# Talking to a Tryptophan: A Minibinder on a Prevotella NUDIX Hydrolase

Picture a tryptophan on a surface helix, broad and greasy, with an arginine on either side of it in the fold. That is the landmark of today's site. The target is a NUDIX hydrolase from Prevotella, a member of a family best known for cutting nucleoside diphosphate compounds.

Target sequence: MHPLEKFEYCPLCGSHHFETNGATSKKCENCGFEYFMNPSASNVAIIKNVKGEILVERRKQEPAKGMLDLPGGFAQIGETSEEGVCREVMEETGLKVVSAQYLFSLPNVYRYSGIDIHTLDMFYLCEVEDDSALSAGDDAAECMWIKPEDIHTEQFGLRSVRWGLIKFLERQDRFKSAEEAQK

The binder is a 94-residue helical minibinder, and we begin here.

Starting binder sequence: HHHHDHSFDLDALIDKFVDAVDSGDFQNVDQLMFMLMQIIFELEEEAEENPDSEDAEELEEIAEQLDELAVKLMRDPDNRELYQAAVELLRQLQ

Modelled complex:
């Protein structure tokens, strides 16, 4: 299915001749306007405190209302990915990020408003200035610190977050095992 | 096989994943995981769009089993037996 299939009319001139022009683009045959569908940039924070606990949120909104999530959201225009993850963490948790280390990215897709929304979810390992400053924002029912061994990944309702968290936790286990073997 | 009622894009994506696994020549494990994620999404969407169809329950069951295999693959990404299990599930749709 073409990602712009539902975009039947040119947004500039209103022509119904807004035709596919590539795998992810359409071009207006009347005025020449061309549009390329790109994945939306999204940032996800894996926040770890000095005790090694990970910050999780409970979702207030659909999709997956009431299930667990990680802090994050769409990048804003003019913002670096690192700036975006820090802003989202502050808005959602009240915590000030002092270090944000890029880990990996995962592609994602979900249905919203009758179309498929493609995202590139960029995962960061974050450290915060003061983990006791935790304050749940308006969009989260609660925030909590959880030990990695107590995390049940099936409780995370959004697939990319669940898969990304699993990927992160697997790296952590390999790191610990390698350190023990070197004793 | 030919009577499955799913989109042409989904069929092409399944064929591409199956061919990559059958050839045994993985150039990018992350690319295979991305294809699997897309296939799972498309199966779930097709089942949701046609909830009363005879196929909807089968599509959801296959998508769930593929998600479980994907989780295992994230923990053991070089495990070819898990990729083969995913191919066997997808062949039920072809």
């Amino acid at each position: 299915m073409h990602p712009l299939e539902k975009f039947e009319y040119c947004p500039l001139c209103g022509s119904h001749h807004f035709e596919t022009n590539g795998a992810t683009s359409k071009k207006c045959e009347n005025c020449g306007f061309e549009y390329f569908m790109n994945p939306s940039a999204s940032n996800v924070a894996i926040i770890k405190n000095v005790k090694g606990e990970i910050l999780v949120e409970r979702r207030k909104q659909e999709p997956a209302k009431g299930m667990l999530d990680l802090p994050g959201g769409f990048a804003q225009i003019g913002e670096t990915s690192e700036e975006g993850v820090c802003r989202e963490v502050m808005e959602e948790t009240g915590l000030k990020v002092v270090s944000a280390q890029y880990l990996f990215s995962l592609p994602n897709v979900y249905r919203y408003s009758g179309i498929d929304i493609h995202t590139l979810d960029m995962f960061y390992l974050c450290e915060v200035e003061d983990d006791s400053a935790l304050s749940a924002g308006d969009d989260a029912a609660e925030c909590m610190w959880i030990k990695p061994e107590d995390i049940h990944t099936e409780q995370f309702g959004l697939r990319s977050v669940r898969w990304g968290l699993i990927k992160f936790l697997e790296r952590q286990d390999r790191f610990k095992s390698a350190e023990e073997a070197q004793k | 096989h030919h009577h499955h009622d799913h989109s042409f894009d989904l069929d092409a994506l399944i064929d591409k994943f199956v061919d990559a696994v059958d050839s045994g020549d993985f150039q990018n494990v992350d690319q295979l995981m991305f294809m699997l994620m897309q296939i799972i999404f498309e199966l779930e969407e097709e089942a949701e769009e046609n909830p009363d169809s005879e196929d909807a329950e089968e599509l959801e069951e296959i998508a769930e089993q593929l998600d479980e295999l994907a989780v295992k693959l994230m923990r053991d990404p070089d495990n070819r037996e898990l990729y083969q299990a995913a191919v066997e599930l997808l062949r039920q749709l072809q």

The tryptophan is the target's W163. Its helix also offers R159, R162, I166, K167 and E170. Beside it lies a strand surface with P107, N108, V109, Y110, R111 and D116. So the site mixes grease, positive charge and a few acids. The binder meets it mostly with its second and third helices. Please keep one thing in mind: nobody has measured anything here, and the structures and the binding effects alike are computed predictions.

Step 1. Three substitutions arrive together: E45Y + D67L + P77D. On helix 2, E45 packs against the target's R111 and forms a salt bridge with it, though it also sits near the acid D116. On helix 3, D67 bridges R159 and R162 and hydrogen-bonds to W163. P77, in a loop, has no steady contact. Note re this trio: it is predicted to weaken affinity for the target greatly, so the starting binder remains the best design so far. The model settles on no reliable pose for it. A likely cost is the leucine at 67, which cannot pair with two arginines, but the three changes are not separated.

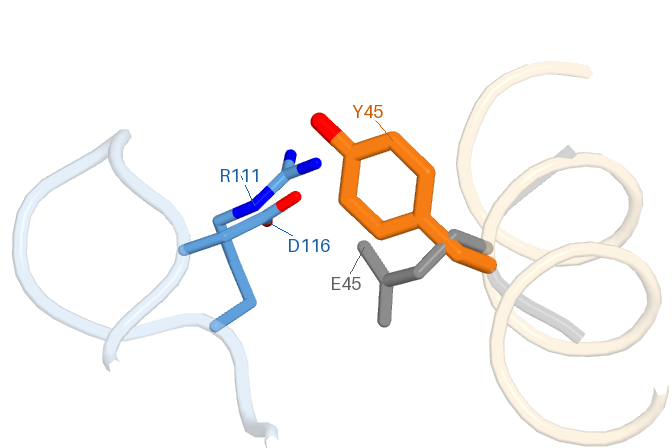
Substitution E45Y, laid onto the earlier design's pose, with the old side chain in gray, the new one in orange, and the target's R111 and D116 in blue. In every panel, a dashed line is a polar contact in that particular model; only those that persist from model to model count as bonds in the text.

Step 2. Now E44R + D67G + V71I. E44, on helix 2, makes a salt bridge with the target's R159. D67 is the acid we just met, and V71, on helix 3, packs against I166. What is modeled in this case appears to impair binding to the target severely, and the best design so far stays put. Again there is no trustworthy pose to read. The probable trouble is charge: arginine at 44 would face another arginine, and glycine at 67 has no side chain to offer R159 and R162.

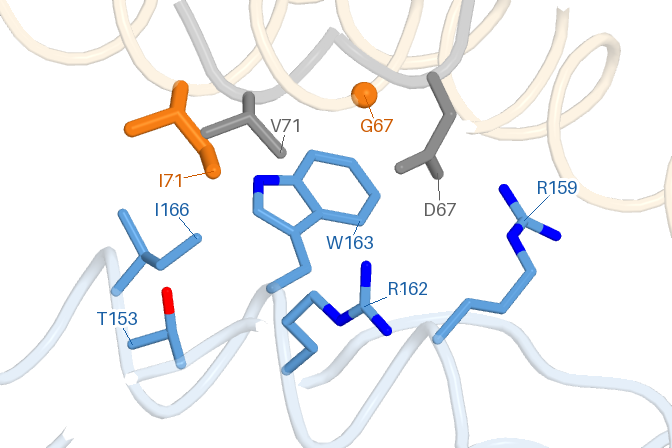
Substitutions D67G and V71I, with the target's T153, R159, R162, W163 and I166.

Step 3. The substitutions are D9I + Q38N + A70E. D9, on helix 1, hydrogen-bonds to the backbone of the target's M1 and packs against that residue. Q38, on helix 2, touches nothing steadily. A70, on helix 3, packs on W163. Introducing these into the binder decreases its predicted affinity for the target, plainly though not as drastically as in the steps before, and they are dropped. The new side chains cannot be placed with confidence. Glutamate would bring a charge to a spot where a small, nonpolar residue met an aromatic ring, which may be part of the loss.

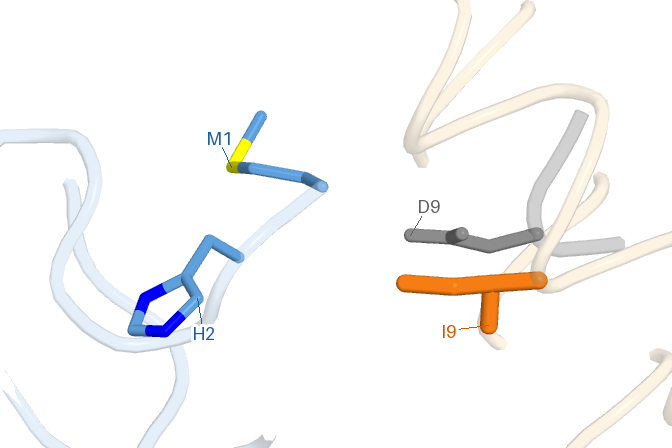
Substitution D9I, with the target's M1 and H2.

Step 4. A single substitution, R75V. R75 sits on helix 3 and packs along the target's E170. Predicted affinity for the R75V variant goes down, and by a lot, so arginine stays. No dependable pose comes with the prediction. One tentative reading is that valine gives up a positive charge beside an acid.

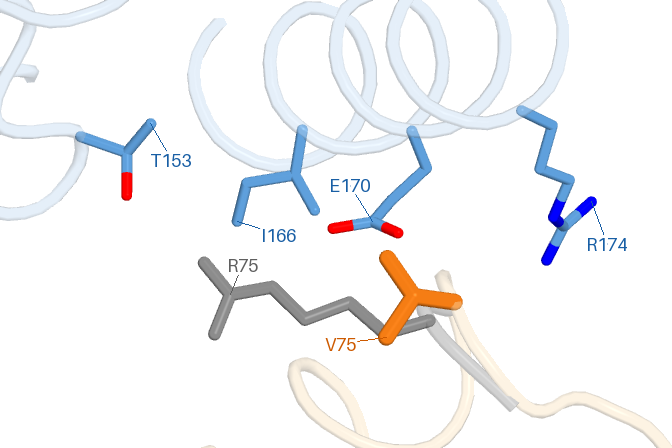
Substitution R75V, laid onto the earlier design's pose, with the target's T153, I166, E170 and R174.

Step 5. Another single substitution, V71A, also on helix 3, where V71 packs on the target's I166. If you make V71A in this binder, predicted binding to the target goes down, and the valine is kept. A71 only grazes I166. Nearby, M74 picks up K167, while D67 loses its hydrogen bond to W163 and R75 loses E170. Alanine is simply smaller, so it probably fills less of the space beside I166.

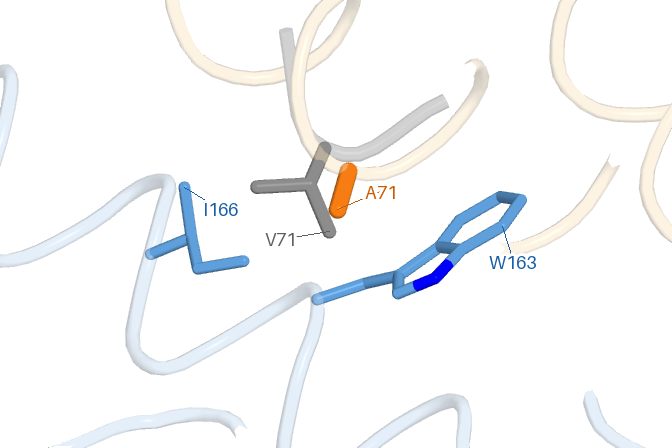
Substitution V71A, with the target's W163 and I166.

Step 6. V71A returns in company: F41H + E45I + V71A. F41, on helix 2, packs on the target's V109, Y110 and D116. E45 still has its salt bridge to R111 and its uneasy closeness to D116. Note re this trio: it is predicted to improve affinity for the target. It becomes the best design so far, and H41, I45 and A71 are carried forward. H41 keeps the old contacts, adds R111 and hydrogen-bonds to D116. I45 still packs on R111, while A71 has no steady contact. Easing the charge clash near D116 may help, but credit belongs to the group.

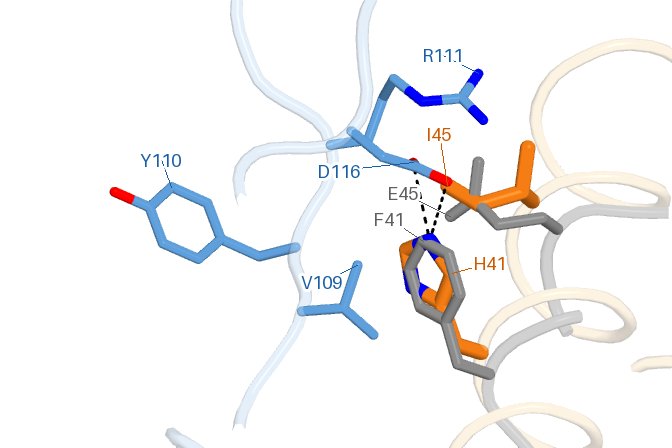
Substitutions F41H and E45I, with the target's V109, Y110, R111 and D116.

Step 7. On helix 3, M74V. The methionine packs on the target's W163 and I166. What is modeled in this case is one change, and it appears to enhance binding to the target. V74 joins the best design so far. It holds both old contacts and reaches K167 as well. Valine is compact, nonpolar and less floppy than methionine, which plausibly suits this greasy patch.

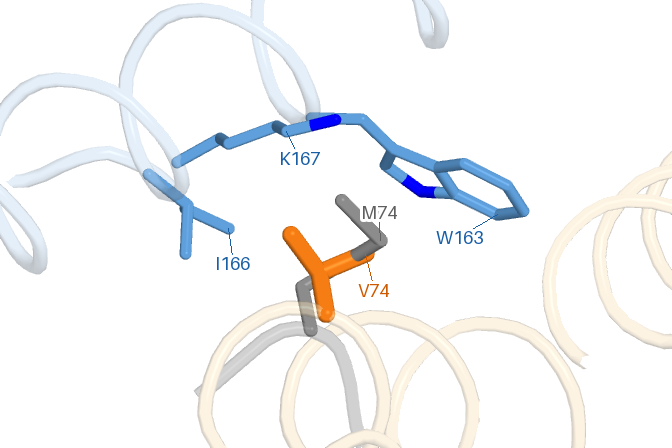
Substitution M74V, with the target's W163, I166 and K167.

Step 8. On helix 2, M33K. M33 packs on the target's W163. Introducing M33K into the binder sharply decreases its predicted affinity for the target, so methionine remains. K33 scarcely meets W163. Exchanging a nonpolar side chain for a charged one beside the indole, in a neighborhood already rich in positive charge, is a likely reason.

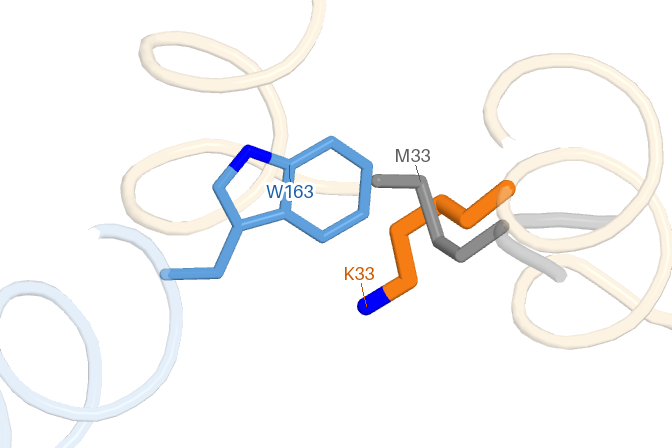
Substitution M33K, with the target's W163.

Step 9. R75V again, now in a changed binder where R75 packs on the target's I166 instead of E170. Predicted affinity for the R75V variant stays about the same, and the arginine is retained. V75 packs on I166 and E170, and its backbone hydrogen-bonds to R171. D67 regains its hydrogen bond to W163 and packs there too. I40 trades R159 for W163, M33 lets go of W163, and F34 lets go of P107. Gains and losses may roughly cancel.

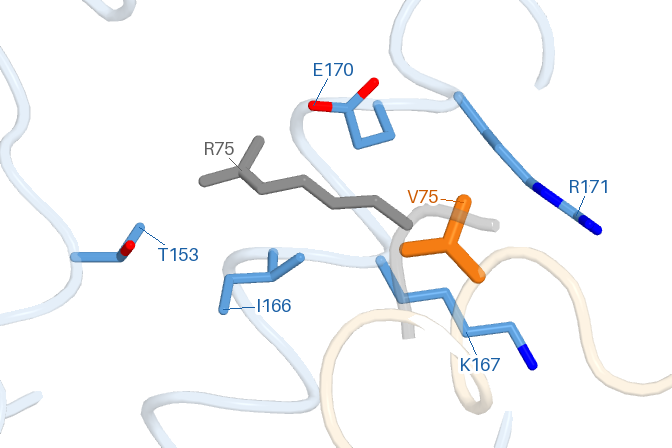
Substitution R75V, with the target's T153, I166, K167, E170 and R171.

Step 10. I40V, on helix 2. I40 packs on the target's R159. If you make I40V in this binder, predicted binding to the target goes down steeply, and isoleucine stays. V40 hardly reaches R159, although M37 now packs there. One missing methylene group is a small change for so large a drop. Lost reach is a fair guess, but the contacts explain only part of it.

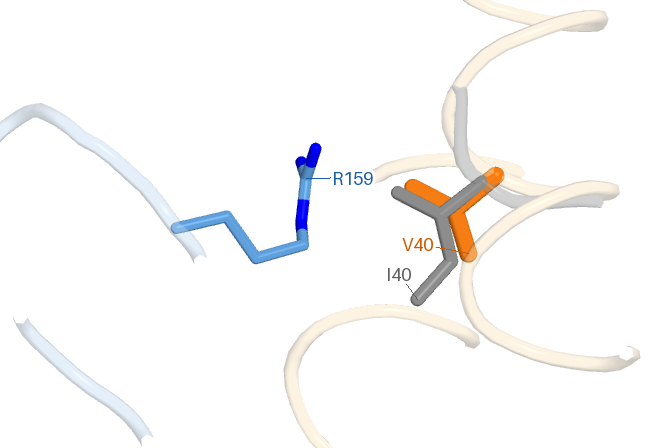
Substitution I40V, with the target's R159.

Step 11. Four together: H2R + A70G + R75V + Y83F. H2, in the N-terminal loop, and Y83, on helix 4, have no steady contact. A70 packs on the target's W163, and R75 on I166. Note re this set: it is predicted to improve affinity for the target, and all four are carried forward in the best design so far. V75 packs on I166 and E170, and G70 just brushes W163. D67 hydrogen-bonds to W163 and packs on it, and I40 reaches it too, while M33 lets go of W163 and V74 of I166. R75V alone was roughly neutral a moment ago, so the gain depends on its company, though the contacts don't say which partner matters.

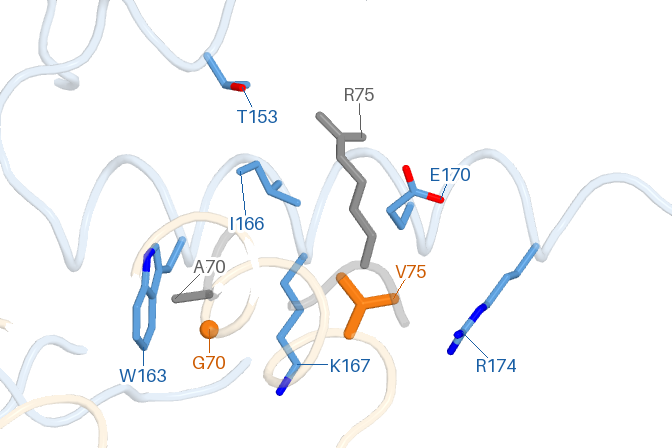
Substitutions R75V and A70G, with the target's T153, W163, I166, K167, E170 and R174.

Step 12. E44K + I45A + D67N + V75T. E44 bridges the target's R159, I45 packs on R111, D67 bridges R159 and R162 and engages W163, and V75 packs on I166 and E170. What is modeled in this case appears to impair binding to the target badly, and none is kept. The pose shifts. K44 and A45 have no steady contact, while T75 matches V75. N67 packs on R162 and hydrogen-bonds to W163 through both side chain and backbone, but it is neutral. The lost salt bridges probably hurt.

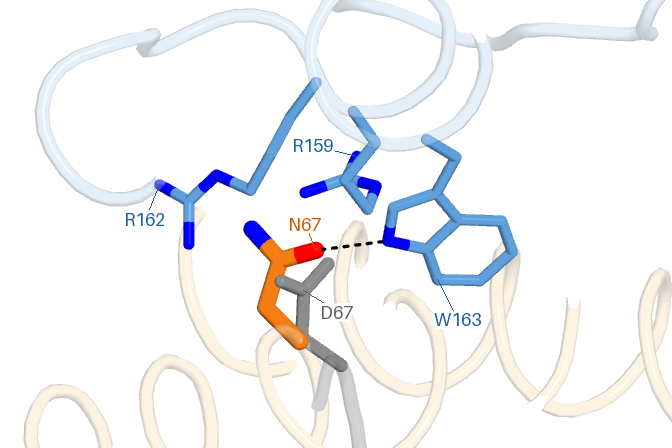
Substitution D67N, with the target's R159, R162 and W163.

Step 13. M37N + H41D + A71L + V74L. M37, on helix 2, packs on the target's P107, N108 and W163. H41 packs on V109, Y110, R111 and D116 and hydrogen-bonds to D116. A71 and V74 both pack on W163. Introducing the four into the binder greatly decreases its predicted affinity for the target, and they are discarded. The pose moves. N37 hydrogen-bonds to R159 and to the backbone of P107, and still packs on W163. D41 touches V109 and bridges R159. L71 meets T153, R162 and W163, and L74 meets W163 and I166. So there are plenty of contacts, and they don't explain the drop. Losing the histidine's bond to D116 may contribute.

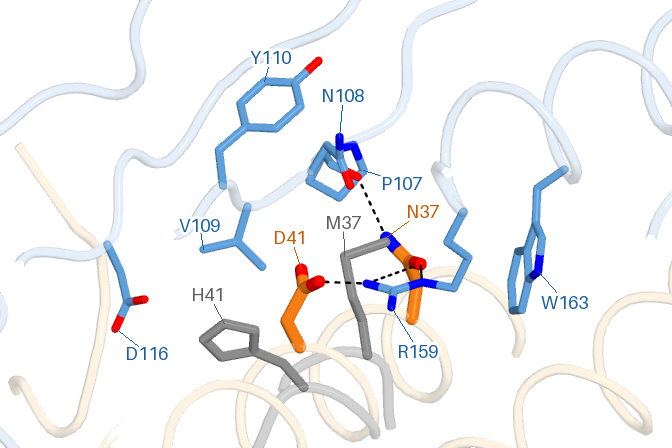
Substitutions M37N and H41D, with the target's P107, N108, V109, Y110, D116, R159 and W163.

Step 14. F34W + M37G + H41R + A71F. F34, on helix 2, packs on the target's P107; the other three hold the contacts just described. Predicted affinity for this variant goes down, again by a wide margin, and the best design so far is unchanged. The model offers no firm pose. Glycine at 37 surrenders a whole nonpolar side chain, a likely cost among several possible ones.

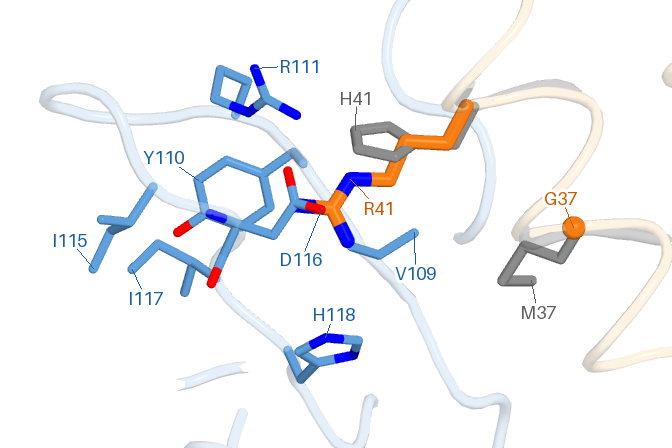
Substitutions H41R and M37G, laid onto the earlier design's pose, with the target's V109, Y110, R111, I115, D116, I117 and H118.

Step 15. F34M + D67L + A71L. F34 packs on the target's P107, D67 pairs with R159 and R162 and engages W163, and A71 packs on W163. If you make these in this binder, predicted binding to the target falls far, so all three are left out. The pose is too uncertain to interpret. As before, leucine at 67 leaves two arginines without their acid, which is probably part of the problem.

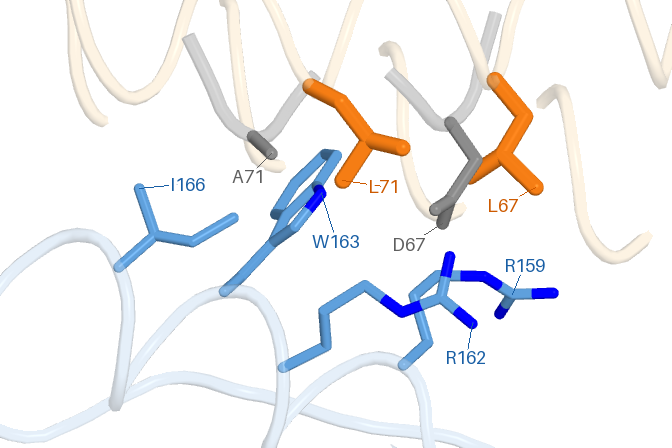
Substitutions D67L and A71L, with the target's R159, R162, W163 and I166.

Step 16. E42D, on helix 2. E42 sits close to the target's D116, acid near acid. Note re E42D: it is predicted to leave affinity for the target about as it is, and glutamate stays. D42 is just as close to D116, and V75 gains a backbone hydrogen bond to R171. The charge is the same on a slightly shorter side chain, so little change is reasonable.

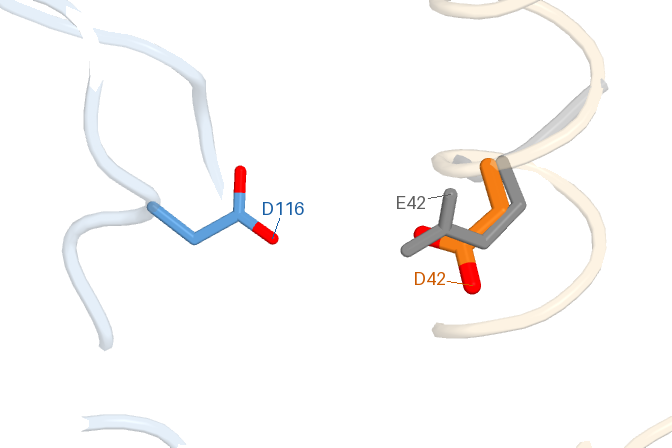
Substitution E42D, with the target's D116.

Step 17. M35L, on helix 2, where M35 has no steady contact with the target. What is modeled in this case appears to leave binding to the target more or less unaffected, and methionine stays. L35 makes no steady contact either. M33 picks up W163 while A71 drops it. One nonpolar residue replaces another away from the interface, which fits the flat result.

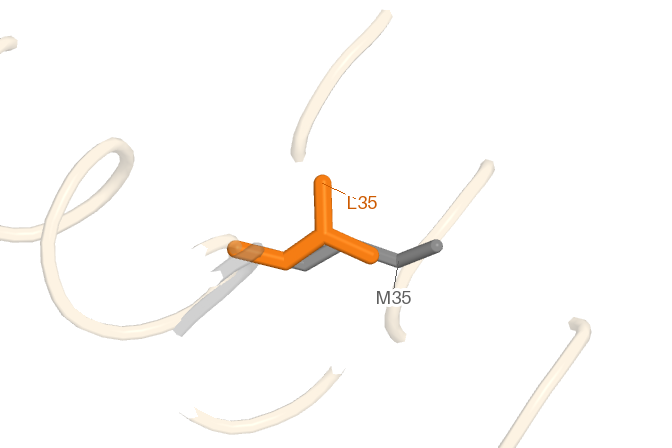
Substitution M35L, with no target residue close enough to be drawn.

The overall best is therefore the design from step 11. It carries H2R, F41H, E45I, A70G, V71A, M74V, R75V and Y83F, and it is predicted to bind far better than the starting binder, with a confidently modeled interface.

Final binder sequence: HRHHDHSFDLDALIDKFVDAVDSGDFQNVDQLMFMLMQIIHELEIEAEENPDSEDAEELEEIAEQLDELGAKLVVDPDNRELFQAAVELLRQLQ

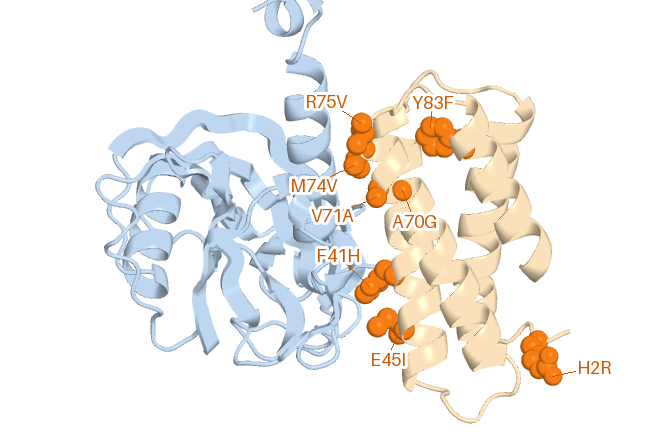
The whole final complex, target in pale blue and binder in pale orange, with the side chains that differ from the start as orange spheres.

So what does this target want from a binder? The predictions favor an acid at 67, facing R159, R162 and W163. Leucine, glycine and asparagine all appear in much weaker variants, though always alongside other changes. They favor an acid at 44 for R159 too, with the same caveat for arginine and lysine. Around W163 they favor nonpolar side chains. Position 33 should not become lysine, 40 prefers isoleucine to valine, and 74 prefers valine to methionine, all three tested singly. Keeping F34 and M37 looks prudent, but their replacements were only tried in groups.

Near R111 and D116, histidine at 41 and isoleucine at 45 belong to a favorable set, while aspartate or arginine at 41 appears only in losing ones. Position 75 depends on its surroundings: valine is harmful, neutral or part of a gain as the binder changes. Position 71 is just as conditional, since alanine hurts alone yet sits in the best design. What to avoid, then, is positive charge facing the arginines, lost acids at 44 and 67, and charge pressed against the tryptophan.